Side-chain substitutions in a nanobody against a putative pre-16S rRNA nuclease

The target was a putative pre-16S rRNA nuclease from the Bacteroidota/Chlorobiota group.

Target sequence: MRALAVDHGAVRIGLAISDELGMLARPLVVVNNSPNAAQQIAQIARDESVGIIVVGMPHHLDGRETDSTRRVQEFVAQLTPAAHCPVVEWDEAYTTRDAGTLMIASGVKKKKRSQRGQSDLWAAAIILQRWLDAQPR

Starting nanobody, numbered sequentially rather than by an antibody scheme: EVQLVESGGGLVQPGGSLRLSCAASGFTSNDYIDSWVRQAPGKGLEWVSYINVATGYTNYADSVKGRFTISRDNSKNTLYLQMNSLRAEDTASYYCARYRASGNGPSVWGQGTLVTVSS

Backbone model:
């Protein structure tokens, strides 16, 4: 079953999609975080025949909710009624902690301006691949 | 040990009805999305319907809206799919699957139950 992952950012939202067997994640597209973003993403999921949407959920390292957490929760509340398929949350604190931050920070300063959309797509693909790897075959 | 077991599949004529059941065991919370997913012969998996176990929110694929009804009996930890006005295109193996609504962890799948809609 095909899956779509969402890396919700304040300005841009990264999307990644799996193969139809749900084995391998790949980057899909970046969309602007506009008032219509949830509807746009729901339509992309419909057009790609997605069977589940995985939204990355940022948490503080101690599990405490942040302003980013609340913004993503509000986005999920908008996406759920617009989507044709289930929407589930994936806790990024377990999967994107220091390793994700290090990868972005240490390798990117020179490339940030030229590859910003690429970085957002990479984050979404990492979220999706980690979720897929946690699922039974 | 967690387990999902489907039942209620069979042969039915077009326009007929079936009720599928999915018994869940070994689960300790209610933070789940319970789903029905189907696979027609030679086709990929297609999502059919889901219920959020905690909130009771439900949704349906457009192809089944108005004909199928998902429900739960929380006292029996059992998921149901009432299928009415069945069509030949509903012929498939039907699986129940349980996903965590939030947090990290694997989905759990049943073995499937075959529904055949034929004259």
């Amino acid at each position: 079953m095909r899956a779509l992952a969402v890396d919700h950012g304040a300005v841009r939202i990264g999307l990644a999609i799996s193969d139809e067997l749900g084995m391998l994640a790949r980057p899909l597209v970046v969309v602007n975080n506009s008032p219509n973003a949830a509807q746009q993403i729901a339509q992309i999921a419909r057009d790609e025949s997605v069977g589940i949407i995985v939204v990355g959920m940022p948490h503080h390292l101690d599990g405490r909710e942040t302003d980013s957490t609340r913004r993503v929760q509000e986005f999920v509340a908008q996406l759920t009624p617009a989507a044709h398929c289930p929407v589930v949350e994936w806790d990024e604190a377990y999967t994107t902690r220091d390793a994700g931050t290090l990868m972005i920070a240490s390798g990117v300063k020179k490339k940030k301006r030229s590859q910003r959309g690429q970085s957002d797509l990479w984050a979404a693909a990492i979220i999706l691949q980690r979720w897929l790897d946690a699922q039974p075959r | 040990e967690v387990q999902l077991v489907e039942s209620g599949g069979g042969l039915v004529q077009p326009g007929g009805s079936l009720r599928l059941s999915c018994a869940a065991s070994g689960f300790t919370s209610n933070d789940y999305i319970d789903s029905w997913v189907r696979q027609a012969p030679g086709k990929g998996l297609e999502w059919v319907s889901y219920i959020n176990v905690a909130t009771g929110y439900t949704n349906y694929a457009d192809s089944v809206k108005g004909r199928f009804t998902i429900s739960r009996d929380n006292s029996k930890n059992t998921l149901y799919l009432q299928m009415n006005s069945l069509r030949a295109e509903d012929t498939a193996s039907y699986y129940c699957a349980r996903y965590r609504a939030s947090g990290n962890g694997p989905s759990v799948w049943g073995q499937g139950t075959l529904v055949t809609v034929s004259s």

All structures and binding effects described here were predicted by a model, and none should be taken as an experimental result.

The first round put threonine in place of the nanobody's Ser107, in CDR3, and the predicted effect was strongly negative. Serine had hydrogen-bonded to the target's Gln135 through both its backbone and its side chain, whereas the variant could not be placed on the target with confidence. Threonine keeps the hydroxyl but adds a methyl group near the backbone, so the site may have had little spare room. The starting design remained the baseline.

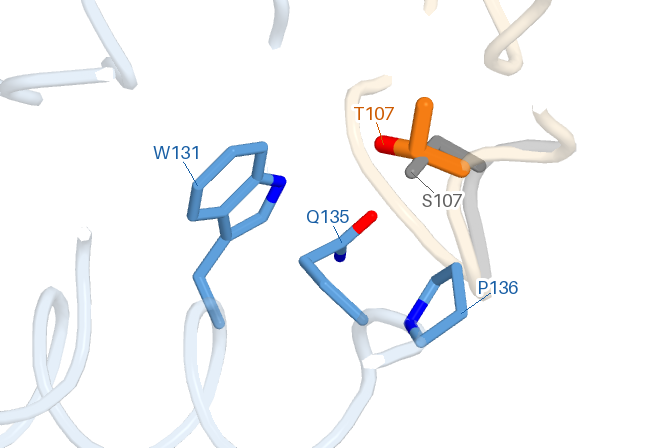
Threonine (orange) in place of Ser107 (gray), with the variant laid onto the earlier pose beside target residues Trp131, Gln135 and Pro136 (blue). In every panel, a dashed line is a polar contact in that particular model; the description keeps to bonds found in a majority of the models.

With glutamine in place of Ala101, also in CDR3, the nanobody was predicted to bind more tightly. Both residues made the same backbone-to-backbone hydrogen bond with Glu89, on a strand of the target. Such a bond does not directly involve the side chain, which may be why a longer one was tolerated, but the contacts did not explain the gain. Gln101 joined the baseline.

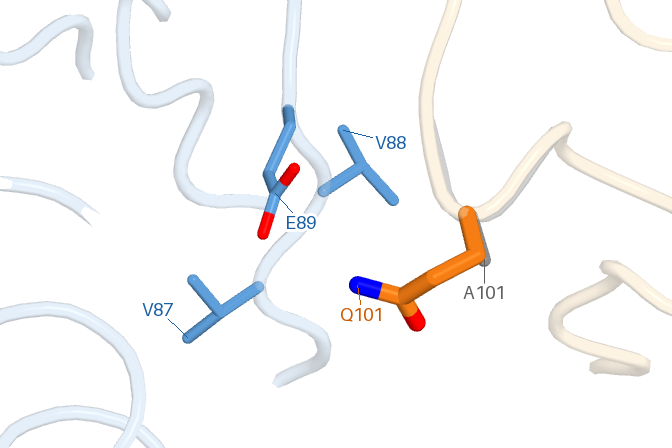
Glutamine in place of Ala101, with target residues Val87, Val88 and Glu89.

Arginine in place of the neighboring Ser102 also had a positive predicted effect. Serine had simply rested against the target's Glu89, while arginine kept that packing and added a salt bridge. Its long, positively charged side chain suits an acidic partner, and the charge pairing was the likely source of the improvement. Arg102 was carried forward.

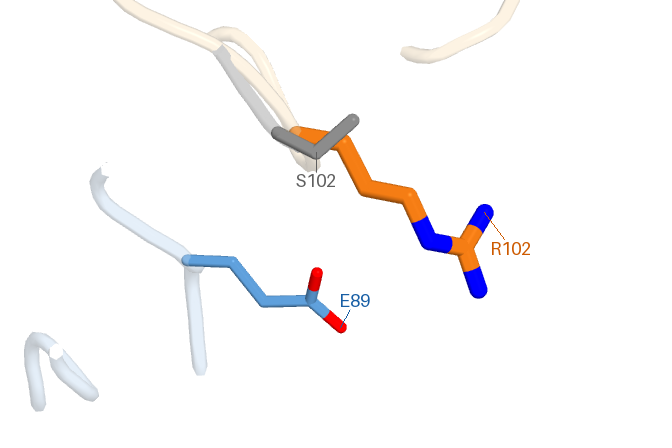
Arginine in place of Ser102, with the target's Glu89.

Serine in place of Ala54, in CDR2, left predicted binding essentially unchanged. Neither residue touched the target consistently, so the added hydroxyl apparently had no partner across the interface. The baseline kept alanine.

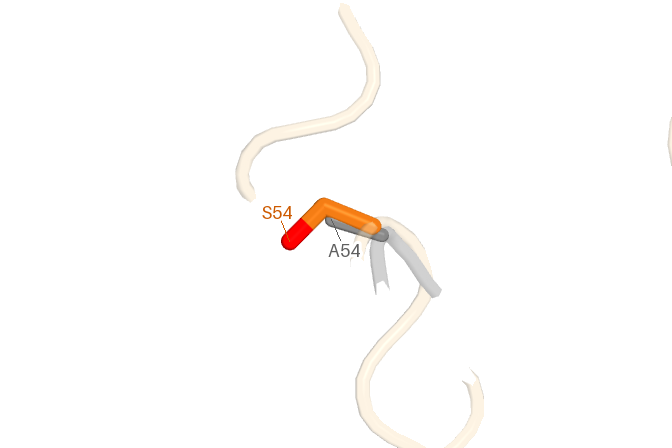
Serine in place of Ala54, with no target residue near enough to be drawn.

Isoleucine in place of Tyr50, in CDR2, made the nanobody much less likely to bind, by the model. Tyrosine had packed against Cys85 and Pro86 in a target loop, and without it no reliable binding arrangement emerged. Aromatic rings often sit well against proline, and a shorter, branched side chain probably could not supply the same flat surface. Tyr50 stayed.

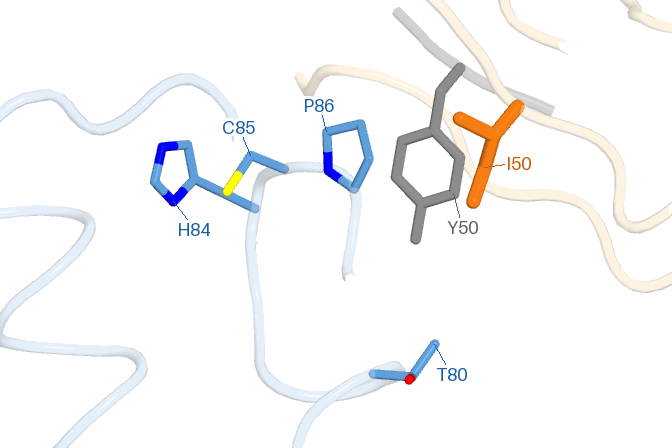
Isoleucine in place of Tyr50, with target residues Thr80, His84, Cys85 and Pro86.

The next round placed threonine in CDR3 in place of Gly103, and the predicted effect was positive. Glycine had only grazed the target's Glu89, Trp90 and Asp91, and threonine made no lasting contact at all. Elsewhere, the nanobody's Trp47 lost its packing against the target's Gly51. These changes did not account for the gain, though replacing a flexible glycine might have steadied the loop. Thr103 entered the baseline.

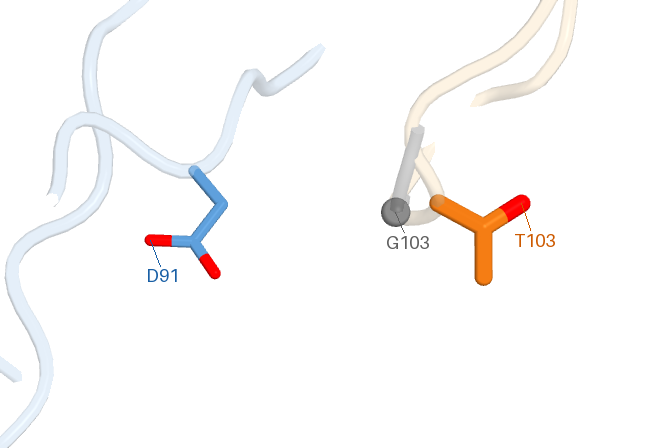
Threonine in place of Gly103, with the target's Asp91.

With leucine in place of Ile33, in CDR1, the design was predicted to bind far more weakly. Both isomers packed against the target's Pro86, but the surrounding contacts shifted. The nanobody's Tyr99 and Gln101 gained packing against the target's Val88, while its Tyr50 lost contact with the target's Cys85. Gln101 also traded its backbone-to-backbone bond with the target's Glu89 for a different hydrogen bond to that residue's backbone. Moving the side-chain branch outward by a single carbon seemed to disturb the wider fit, and Ile33 was retained.

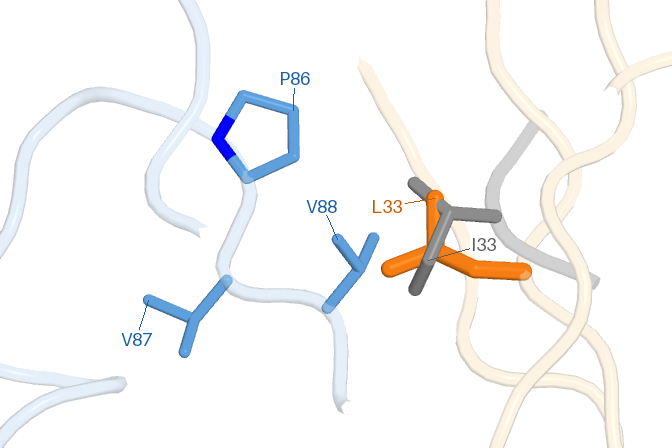
Leucine in place of Ile33, with target residues Pro86, Val87 and Val88.

Tryptophan in place of Tyr50 had a negative predicted effect. The larger ring kept the packing against the target's Cys85 and Pro86 and also reached Thr80, on a target helix, yet the extra contact brought no advantage. The loss was milder than with isoleucine, suggesting that this site favored an aromatic ring and that tyrosine's size or hydroxyl suited it better. The baseline did not change.

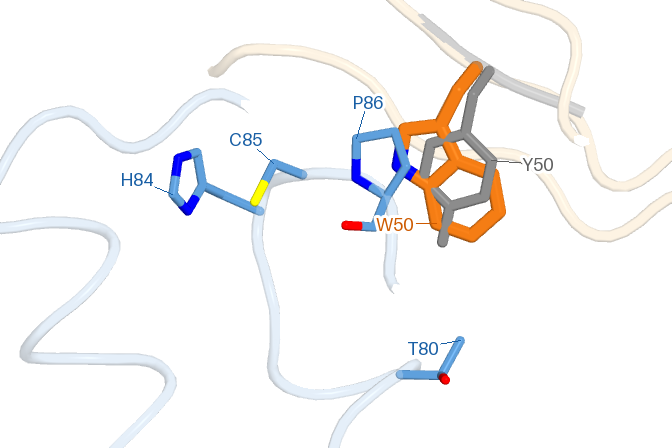
Tryptophan in place of Tyr50, with target residues Thr80, His84, Cys85 and Pro86.

Isoleucine in place of the nanobody's Asn52, in CDR2, made binding more likely, by the model. Asparagine had no consistent contact with the target, and isoleucine just brushed its Thr80. A nonpolar side chain could have sheltered the edge of the interface or supported its own loop, although so light a touch was thin evidence for either idea. Isoleucine was adopted.

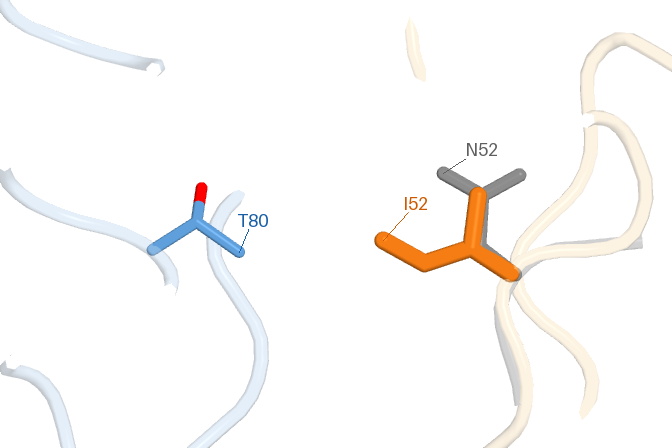
Isoleucine in place of the nanobody's Asn52, with the target's Thr80.

For glutamine in place of Asn59, in CDR2, the predicted effect was strongly negative. Asparagine had hydrogen-bonded to the backbone of the target's Ala83 in the starting design, but in the current baseline it lay only lightly against Ala83 and His84. Glutamine, longer by one carbon, made that hydrogen bond and packed against the target's His84. The contacts therefore looked better and did not explain the loss, though the added length may have been awkward to accommodate. Asn59 was kept.

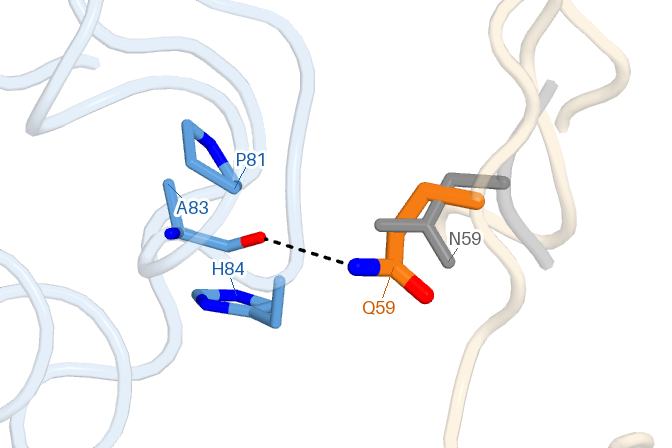
Glutamine in place of Asn59, with target residues Pro81, Ala83 and His84.

Arginine in place of Ser107 was predicted to weaken binding greatly. Where serine had hydrogen-bonded to the target's Gln135, the variant yielded no dependable model of the complex. Threonine and arginine differ widely in chemistry, but both are larger than serine, so their shared result pointed toward a need for a small residue. Serine remained in the baseline.

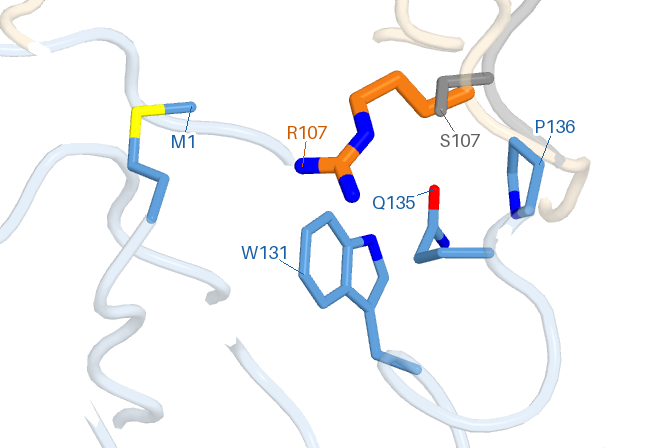
Arginine in place of Ser107, with target residues Met1, Trp131, Gln135 and Pro136.

With tyrosine in place of Asn59, the nanobody became far less likely to bind, by the model. Asparagine's faint contacts with the target's Ala83 and His84 gave way to a complex too uncertain to interpret. Together with the glutamine result, this suggested that longer or bulkier side chains fitted poorly beside this target loop. The substitution was discarded.

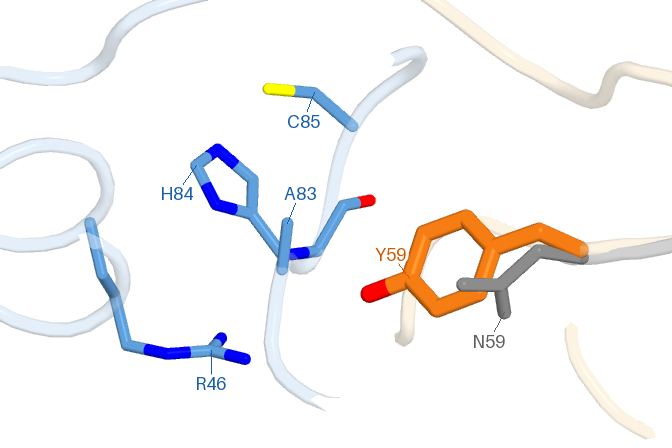
Tyrosine in place of Asn59, with the variant laid onto the earlier pose beside target residues Arg46, Ala83, His84 and Cys85.

Threonine in place of the nanobody's Ile52 had a large negative predicted effect. Isoleucine's light touch on the target's Thr80 disappeared, and nothing steady replaced it. Threonine shares isoleucine's branching but is smaller and polar. Since polar asparagine had also done less well, nonpolar bulk seemed to matter here, although the lost contact hardly explained the size of the drop. The baseline kept isoleucine.

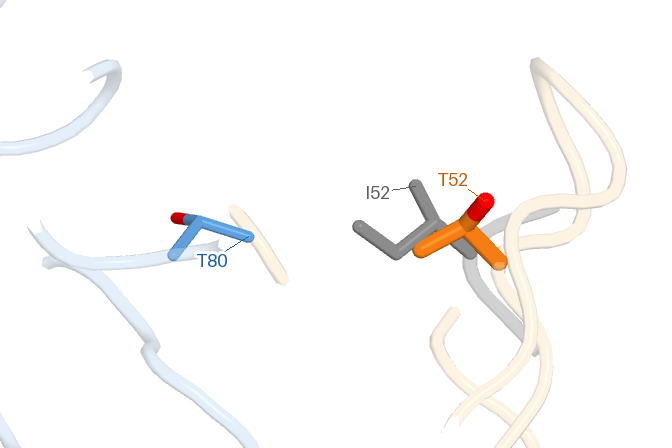
Threonine in place of the nanobody's Ile52, with the target's Thr80.

Serine in place of Pro106, in CDR3, gave a design predicted to bind much more weakly. Proline had only skimmed the target's Ala134, Gln135 and Pro136, at the end of a helix, whereas serine formed a hydrogen bond to the backbone of Ala134. Proline's ring restricts the backbone, and the new bond may have been poor compensation for losing that restraint. Pro106 stayed.

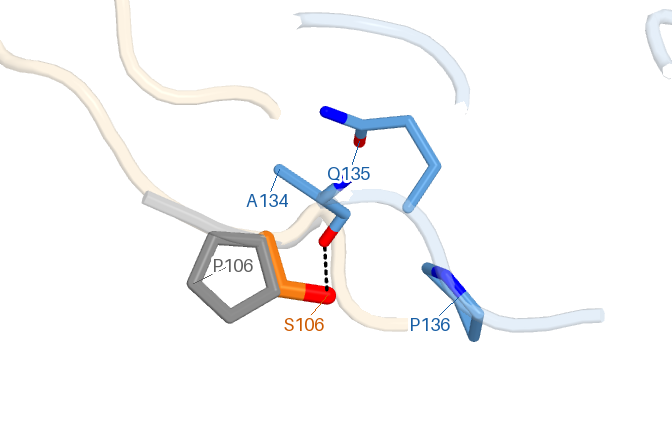
Serine in place of Pro106, with target residues Ala134, Gln135 and Pro136.

The predicted effect of asparagine in place of Pro106 was also strongly negative. Asparagine kept faint contacts with the target's Ala134 and Gln135 but no longer reached Pro136. Both polar replacements had thus fared badly, with or without a new hydrogen bond, consistent with proline shaping CDR3 next to Ser107. Proline was again retained.

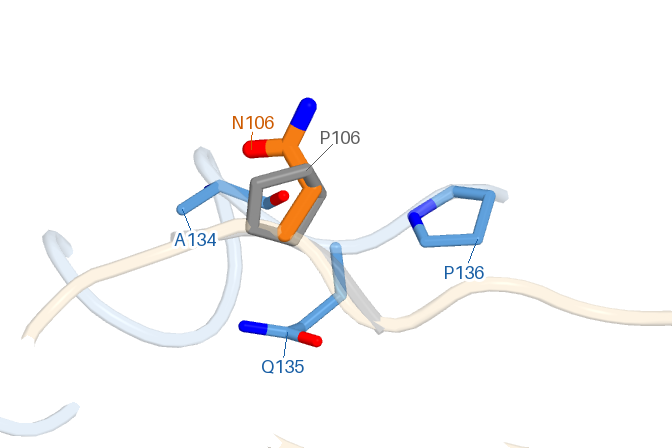
Asparagine in place of Pro106, with target residues Ala134, Gln135 and Pro136.

Glutamine in place of Arg102 made binding much less likely, by the model. Arginine had packed against the target's Glu89 and formed a salt bridge with it, while the glutamine variant had no convincing position on the target. Glutamine is fairly long and polar but, like the original serine, uncharged, which supported the inference that positive charge was the useful feature. Arg102 was kept.

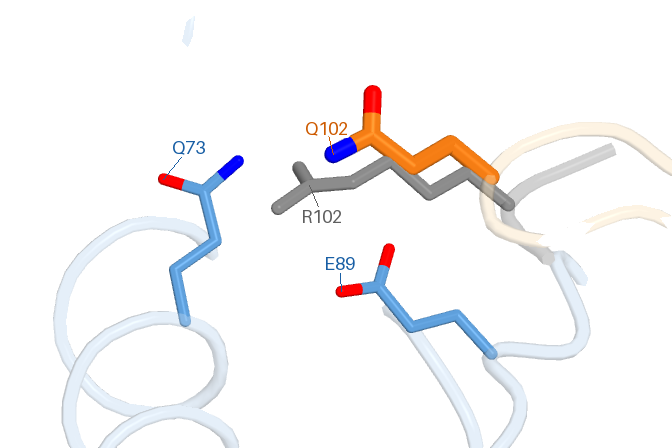
Glutamine in place of Arg102, with target residues Gln73 and Glu89.

The best design overall carried isoleucine in place of Asn52, glutamine in place of Ala101, arginine in place of Ser102 and threonine in place of Gly103. It was predicted to bind far more tightly than the starting nanobody, and its interface was modelled with confidence.

Final nanobody: EVQLVESGGGLVQPGGSLRLSCAASGFTSNDYIDSWVRQAPGKGLEWVSYIIVATGYTNYADSVKGRFTISRDNSKNTLYLQMNSLRAEDTASYYCARYRQRTNGPSVWGQGTLVTVSS

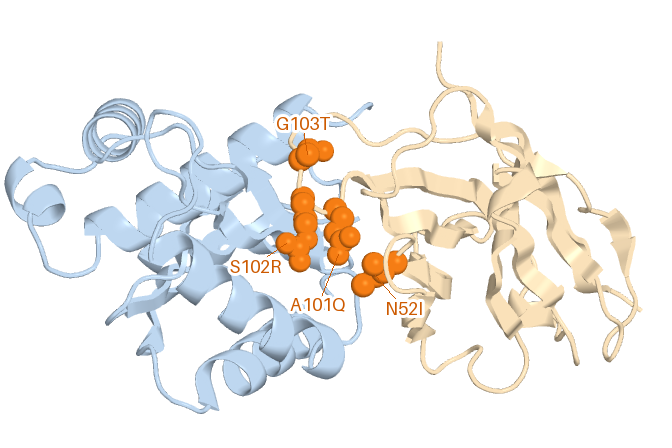
The final complex, with the target in pale blue, the nanobody in pale orange and the side chains that differ from the start as orange spheres.

The predictions favored a binder that covered the target's His84 to Pro86 loop with closely fitted hydrophobic and aromatic side chains, supplied by Ile33, Trp47 and Tyr50. Along the adjoining target strand, they favored a backbone hydrogen bond from Gln101 and a positive charge at position 102, both directed at Glu89. They also favored a small serine at position 107 facing the target's Gln135, proline at 106, nonpolar isoleucine at 52 and threonine over glycine at 103.

Other contacts supported the final model but were never tested by substitution. The nanobody's Tyr57 packed against the target's Thr80, and its Tyr99 against the target's Ile52 and Trp131. Its Asn104 lay against the target's Trp90 and Asp91, hydrogen-bonding to the latter's backbone, and its framework Asp62 formed a salt bridge with the target's Arg46.

In the binder, the predictions argued against enlarging residues 59 or 107, reshaping 33 or 50, putting polar residues at 52 or 106, and removing the charge at 102. An added contact was not enough to favor a substitution, since several variants gained one and were still predicted to bind more weakly.